Changing a minibinder against Chitinophagaceae shikimate kinase

The starting design was a helical minibinder of 78 residues, modelled against shikimate kinase from Chitinophagaceae. Every structure described here, and every gain, loss or lack of effect, was computed rather than measured.

Target sequence: MKIFLIGFMGSGKSYWGRRWAERYGLPFIDLDQQVEQSEHETIAAVFEKKGEAYFRETETSCLRGFSQHESFIMACGGGVPCFHDNIQWMNEQGTTVYLAADPPLLLERLIHEKDKRPLLKELDHPALLSFIENKLSERSVFYNQAKLVLPVNELNENSLSQLVTINQ

Starting design: SNEEDKYLKEKFDFLLIKKDNVKISTSKEMDDFLKDIQKRFDKKVKEDPSLAKDKKVTETFKSELRSLRNLAKAIEIH

Predicted starting complex, target first:
Amino acid sequence: MKIFLIGFMGSGKSYWGRRWAERYGLPFIDLDQQVEQSEHETIAAVFEKKGEAYFRETETSCLRGFSQHESFIMACGGGVPCFHDNIQWMNEQGTTVYLAADPPLLLERLIHEKDKRPLLKELDHPALLSFIENKLSERSVFYNQAKLVLPVNELNENSLSQLVTINQ
Amino acid sequence: SNEEDKYLKEKFDFLLIKKDNVKISTSKEMDDFLKDIQKRFDKKVKEDPSLAKDKKVTETFKSELRSLRNLAKAIEIH
């Protein structure tokens, strides 16, 4: 059973991916970490030094390297579904699960740890919200091709129970 | 503090933008936006040089721009 968690940065893919993997006895895979291990560099450094096209090709190669694996829950980077027909490939391999959050919730999560100074909120928040809205709009064409769509504010330990037949 | 927060809001009032006027879709557009904000700040400093000497103002401004740039890059990558 192959489960691919997709969605925007801040949707909780790694957090819930680890919890569900433990619950169902599946290996947890963080695709970003797989790319970093393959390149012996951080993703930021790869993107900066070798460019987006190279990074997206490497990311796709790492993803498709799991074709021969039997079972896992994978947290996929937010751009993964949007390139190289990866969403179609993942849907042929197993079950895609989109962790869906609205831009205001994503903004709140992405700023929470950094913004202890509300004074520039009137500058920062409109710029970030616009960026999140537009980026999510671009990516939603791919995210909405997921086999299962789960609202982030409704996630719990049992959210994947209809995919995993634990009672059987 | 509440007093420090009011002081900083006053000093950055010239940077306020309305949500409807902000359209940023890419990391490059975010970078261009931040460059424009930097230019507005530099112009204000020429009009009021005491801003460049105010450590609270300069450190807050620099930190906020860096945070926005880094977050936009992270969203693009991840």

The binder's first helix laid Asp5, Leu8 and Phe12 against target Leu119 and Leu120. The following loop, from Leu16 to Ser25, ran along the target from Glu122 to Asn134. Binder helices 2 and 4 covered a hydrophobic patch around target Leu123, Ala127, Leu128 and Phe131, while the binder's last residues, Ile75 to His78, reached into a site lined by target Met9, Ile43, Phe47, Arg56 and Arg139. This design served as the first lead, and all changes were made to the binder.

1. With Val22Ser + Ile24Gln, the modelled interface deteriorated. The original loop residues had rested against target Pro126, Ala127 and Phe131, with backbone hydrogen bonds to Ser130, Phe131 and Asn134. Neither polar replacement held a lasting contact, and the binder shifted position. This suggested that the loop needed hydrophobic anchoring, and the starting design remained the current lead.

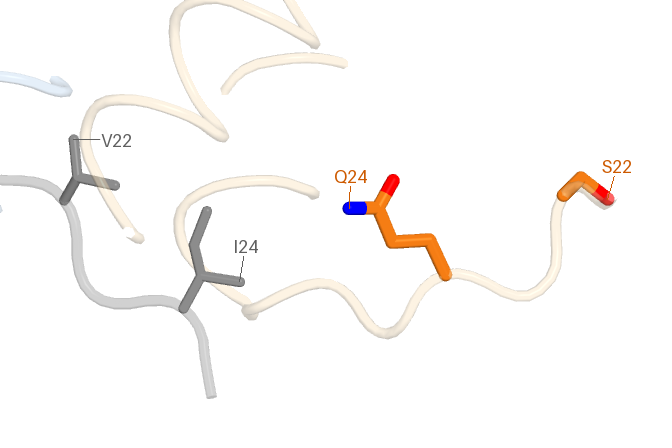
Val22Ser + Ile24Gln, with the old binder laid onto the new pose, old side chains in gray and new ones in orange; target residues, blue in the close-ups, are too distant to appear here. The close-ups each come from a single predicted structure, whose polar contacts are dashed; some don't hold up in repeat predictions, and the text doesn't count them.

2. Thr60Ile + Ile77Ser left predicted binding about the same and was not kept. In helix 4, Ile77 had touched target Ile43, Ala44, Phe47 and Phe55 and hydrogen-bonded through its backbone to Arg56; serine retained only Phe47. Binder Ile60, however, settled against target Leu120, which threonine had only grazed. The gain may have offset the loss.

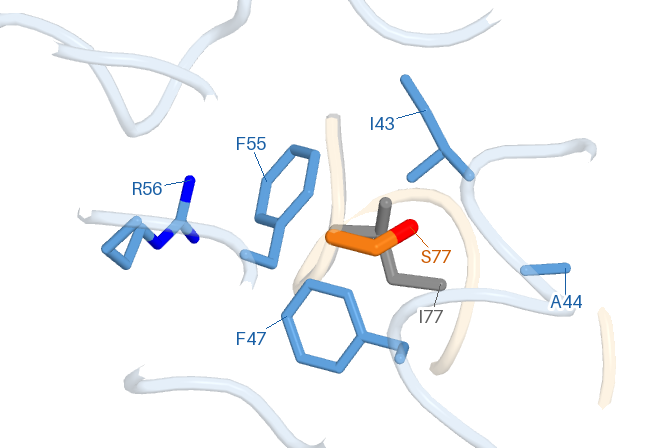
Ile77Ser beside target Ile43, Ala44, Phe47, Phe55 and Arg56.

3. The variant Thr26Met + Ile77Gln was predicted to bind worse. Loop position 26 stayed at the fringe of target Phe131. Binder Gln77 kept target Ala44 and Phe47 but lost Ile43, Phe55 and the backbone bond to Arg56. An amide may have suited this hydrophobic site poorly, although polar serine had been tolerated there alongside a different change.

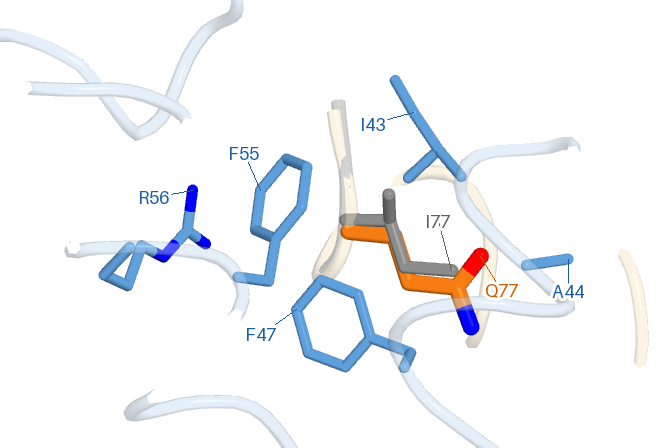
Ile77Gln among target Ile43, Ala44, Phe47, Phe55 and Arg56.

4. Lys23Asn + Leu71Ile improved the modelled interface and became the current lead. In the binder loop, Lys23 had only skimmed the target, whereas the shorter Asn23 hydrogen-bonded to target Asn134. In helix 4, Ile71 kept target Leu128 but gave up Leu110. The new bond was a plausible source of the gain, since amides can both donate and accept hydrogen bonds, but neither change was tried alone.

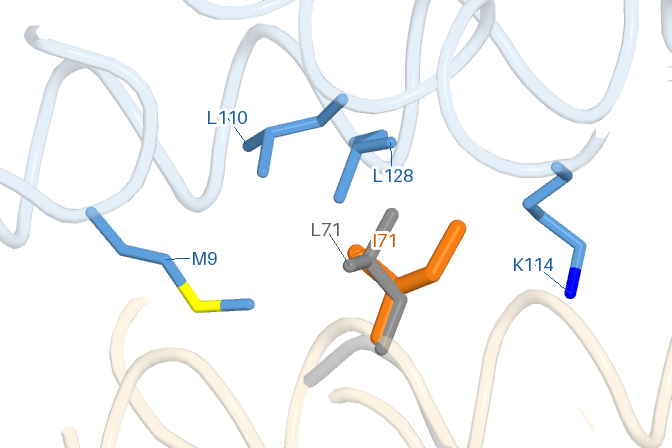
Leu71Ile with target Met9, Leu110, Lys114 and Leu128.

5. Predicted binding worsened with Leu68Arg + Ala74Ile, both in helix 4. Binder Leu68 had lain against target Leu123, Asp124 and Leu128. Arginine instead touched target Ile111, formed a salt bridge with Asp124 and hydrogen-bonded to His125, while binder position 74 stayed on target Met9. The new polar bonds apparently did not repay the lost packing around target Leu123, which binder Ile17 and Phe33 also left.

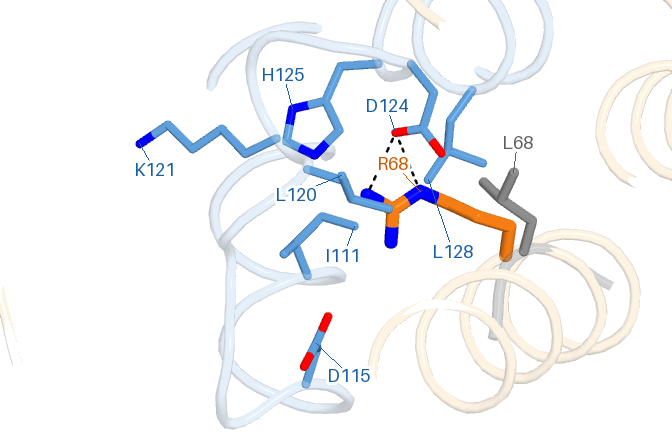
Leu68Arg amid target residues including Ile111, Asp124, His125 and Leu128.

6. Asp5Glu + Ser27Leu was predicted to bind better, and both changes joined the current lead. In helix 1, Glu5 lost the contact that aspartate had made with target Leu119. In helix 2, Leu27 only brushed target Phe131, as serine had. Elsewhere, binder Lys73 gained a salt bridge to target Glu48 and binder Ile75 reached target Ile132, but the changed residues' own contacts did not explain the result.

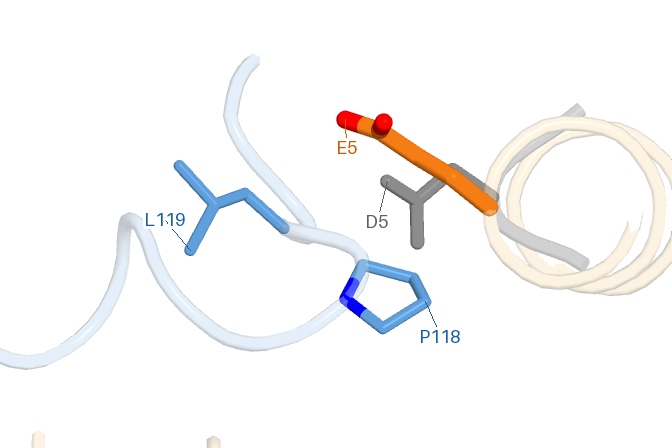
Asp5Glu near target Pro118 and Leu119.

7. The modelled interface deteriorated sharply with Ile24Tyr + Leu68Gly. Binder Tyr24 preserved the loop's backbone hydrogen bonds but no longer lay against target Phe131. Glycine at position 68 all but removed leucine's contacts with target Leu123, Asp124 and Leu128. Glycine can both leave a cavity and destabilize a helix, making it a likely contributor, though tyrosine may have shared the blame.

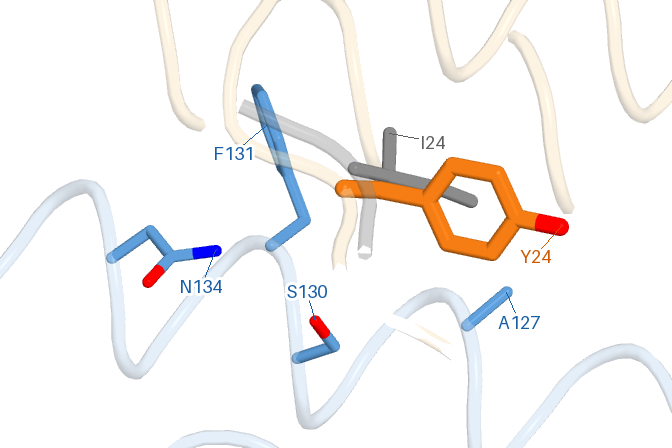
Ile24Tyr with target Ala127, Ser130, Phe131 and Asn134.

8. Glu5Asp + Leu65Arg made little difference to predicted binding, so the current lead stood. The restored Asp5 touched target Pro118, where glutamate had lacked a stable partner. In helix 4, Leu65 had scarcely reached target Leu123, and arginine made no lasting contact. Both positions appeared peripheral.

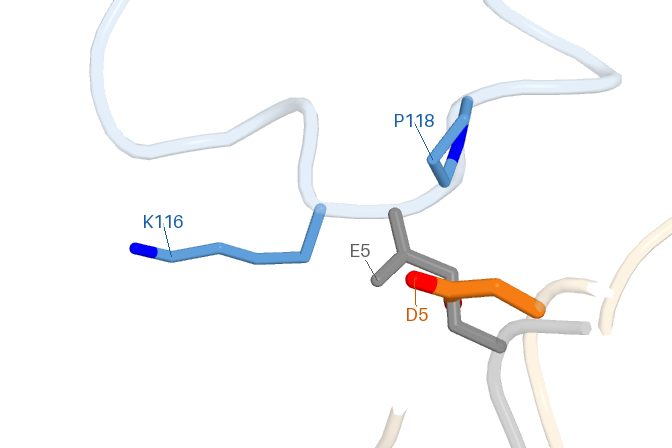
Glu5Asp near target Lys116 and Pro118.

9. With Leu16Arg + Met30Phe, the modelled interface improved, and this variant became the current lead. In the loop, Arg16 kept leucine's contact with target Glu122 and added a salt bridge to it. In helix 2, Phe30 covered target Leu128 as well as Ala127 and Phe131, which methionine had already reached. Charge pairing and a broader hydrophobic surface may both have helped, each adding an interaction while preserving the old ones at its position.

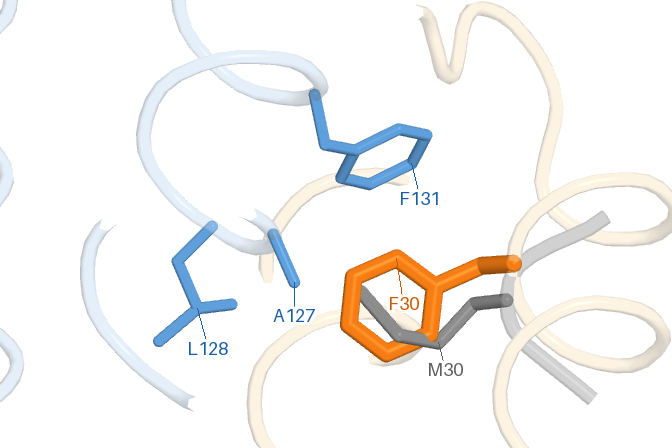
Met30Phe beside target Ala127, Leu128 and Phe131.

10. Phe12Leu + Glu64Tyr gave worse predicted binding. In helix 1, the smaller Leu12 lost target Leu120. In helix 4, Tyr64 touched target Leu120, Leu123 and His125 and removed a negative charge near Asp124, but sacrificed glutamate's salt bridge to target Lys114. Binder Ile17 also let go of target Glu122 and Leu123. Together, these losses seemed to outweigh the added aromatic contact.

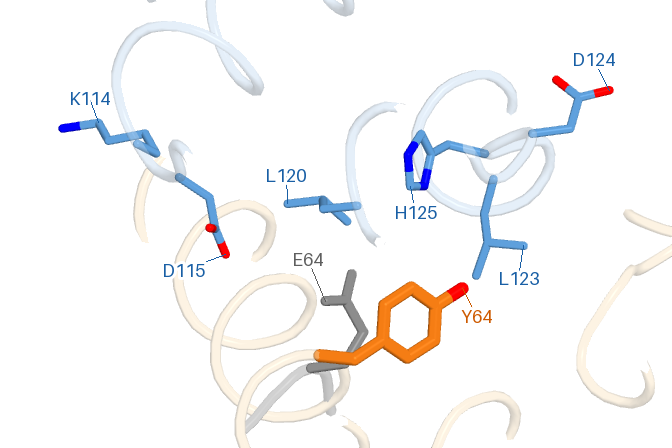
Glu64Tyr with target Lys114, Asp115, Leu120, Leu123, Asp124 and His125.

11. The modelled interface held steady with Ile24Leu + Ser25Ala, which was not carried forward. Binder Leu24 lost target Phe131 but kept Ala127 and the backbone bonds to Ser130 and Asn134. Binder Ala25 exchanged serine's hydrogen bond to target Asn134 for a backbone bond to Lys135. This part of the loop seemed to accept conservative changes while its backbone stayed attached.

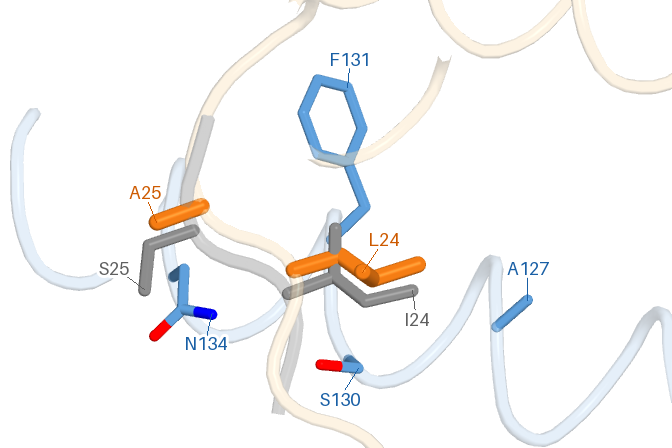
Ile24Leu + Ser25Ala alongside target Ala127, Ser130, Phe131 and Asn134.

12. Leu8Val + Lys9Val, in helix 1, was predicted to bind worse. Binder Val8 still touched target Leu119, and Val9 met target Leu119 and Glu122, where lysine had contributed little. However, binder Phe12 lost target Leu120, and binder Ile17 lost target Glu122 and Leu123. Valine branches close to the backbone and is a poor helix former, so an adjacent pair may have unsettled this region.

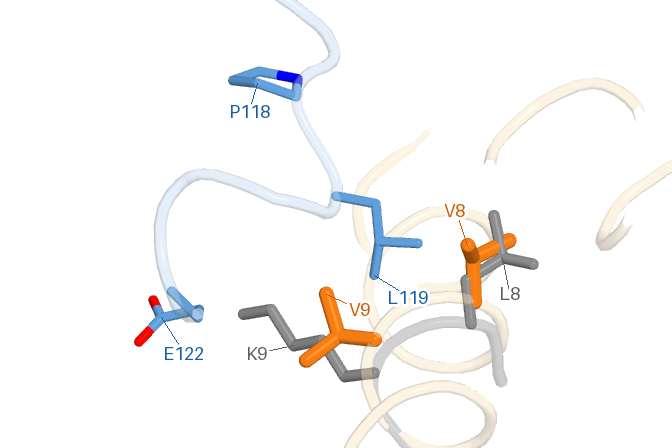
Leu8Val + Lys9Val near target Pro118, Leu119 and Glu122.

13. Phe12Val + Leu68Phe caused the modelled interface to deteriorate. Binder Val12 touched target Leu119 in place of Leu120, and binder Phe68 retained target Leu128 but lost Asp124. Arginine, glycine and phenylalanine at position 68 had now all appeared in poorer variants. Leucine's shape may therefore have mattered as well as its hydrophobicity, though each variant carried a second change.

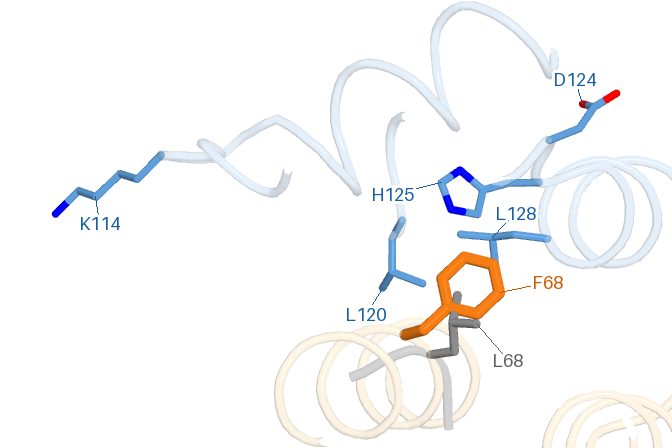
Leu68Phe among target Lys114, Leu120, Asp124, His125 and Leu128.

14. For Ile17Met + Phe30Leu, predicted binding was worse. In the loop, Met17 kept target Leu123 but lost Pro126 and the backbone bond to Glu122. Binder Leu30 held none of phenylalanine's contacts with target Ala127, Leu128 and Phe131, probably because it was too short to reach them.

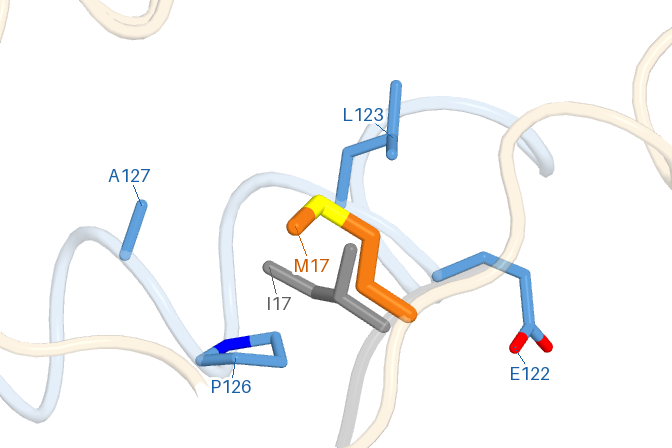
Ile17Met with target Glu122, Leu123, Pro126 and Ala127.

15. The modelled interface deteriorated with Arg16Gly + Phe30Met. Glycine removed both the packing and the salt bridge at target Glu122, and neighbouring binder Ile17 lost its backbone bond to that residue. Returning to Met30 gave up target Leu128. The result supported the value of Arg16 and Phe30 as a pair without separating their effects.

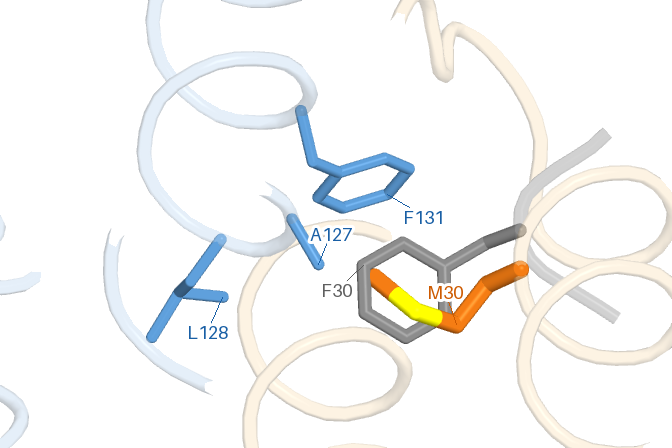
Phe30Met beside target Ala127, Leu128 and Phe131.

16. Arg16Ile + Glu76Leu was expected to bind worse than the current lead. Binder Ile16 still touched target Glu122 but could not pair with its charge. In helix 4, Leu76 kept the backbone bonds to target Arg56 and Arg139, gained Phe47 and removed a like charge near Glu52, but lost the salt bridge to Lys135. Hydrophobic contact appeared a poor exchange for these charge pairs.

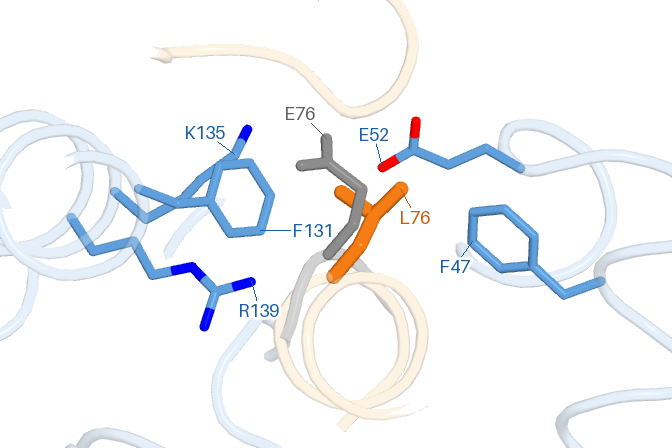
Glu76Leu with target Phe47, Glu52, Phe131, Lys135 and Arg139.

17. Thr26Ile + Ile77Leu was predicted to bind far worse. Binder Ile26 lost threonine's faint contact with target Phe131, while binder Leu77 kept target Ile43, Phe47 and Phe55 but lost the backbone bond to Arg56. Farther away, binder Phe12, Arg16 and Ile17 lost contacts with target Leu120 or Glu122. The local differences alone did not explain so large a decline.

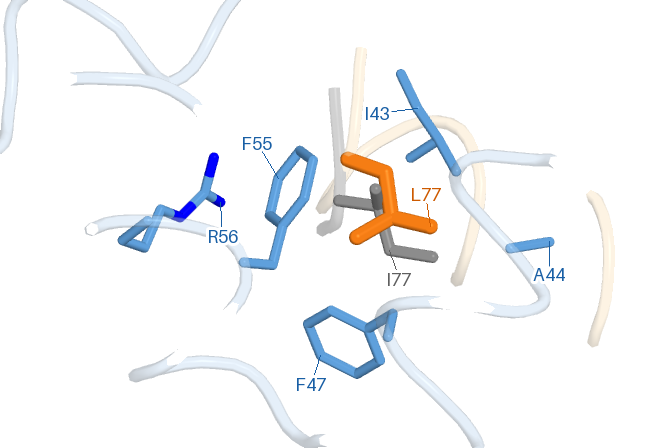
Ile77Leu among target Ile43, Ala44, Phe47, Phe55 and Arg56.

The best design overall was variant 9, carrying Asp5Glu + Leu16Arg + Lys23Asn + Ser27Leu + Met30Phe + Leu71Ile. It was predicted to bind far better than the starting design, and its interface was modelled with confidence.

Final design: SNEEEKYLKEKFDFLRIKKDNVNISTLKEFDDFLKDIQKRFDKKVKEDPSLAKDKKVTETFKSELRSLRNIAKAIEIH

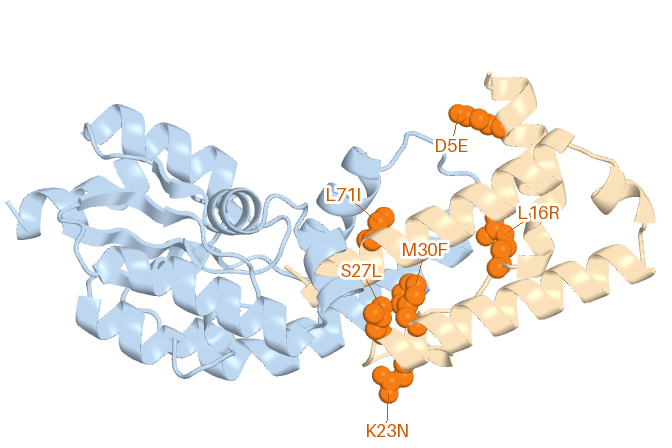
The whole final complex, with the target in pale blue, the binder in pale orange and side chains that differ from the start as orange spheres.

Because changes came in pairs, the preferences of single positions remained inferences. The predictions favored close hydrophobic cover of target Leu120, Leu123, Ala127, Leu128 and Phe131, supplied by aromatic Phe12, Phe30 and Phe33 and aliphatic Ile17 and Leu68 on the binder, with isoleucine or leucine at position 24. Around this patch they favored matched polar partners: binder Arg16 for target Glu122, binder Asn23 for target Asn134, and binder Glu64 and Glu76 for target Lys114 and Lys135, respectively. At binder position 77, isoleucine combined hydrophobic contact with a backbone bond to target Arg56, and no variant replacing it did better, although one with serine was neutral.

The predictions disfavored variants with smaller side chains at binder positions 12 or 30, polar ones at both 22 and 24, paired valines in helix 1, a replacement for Leu68, or uncharged residues in place of the salt bridges. New contacts did not rescue any variant that pulled binder Phe12 off target Leu120, or binder Ile17 off target Glu122 or Leu123.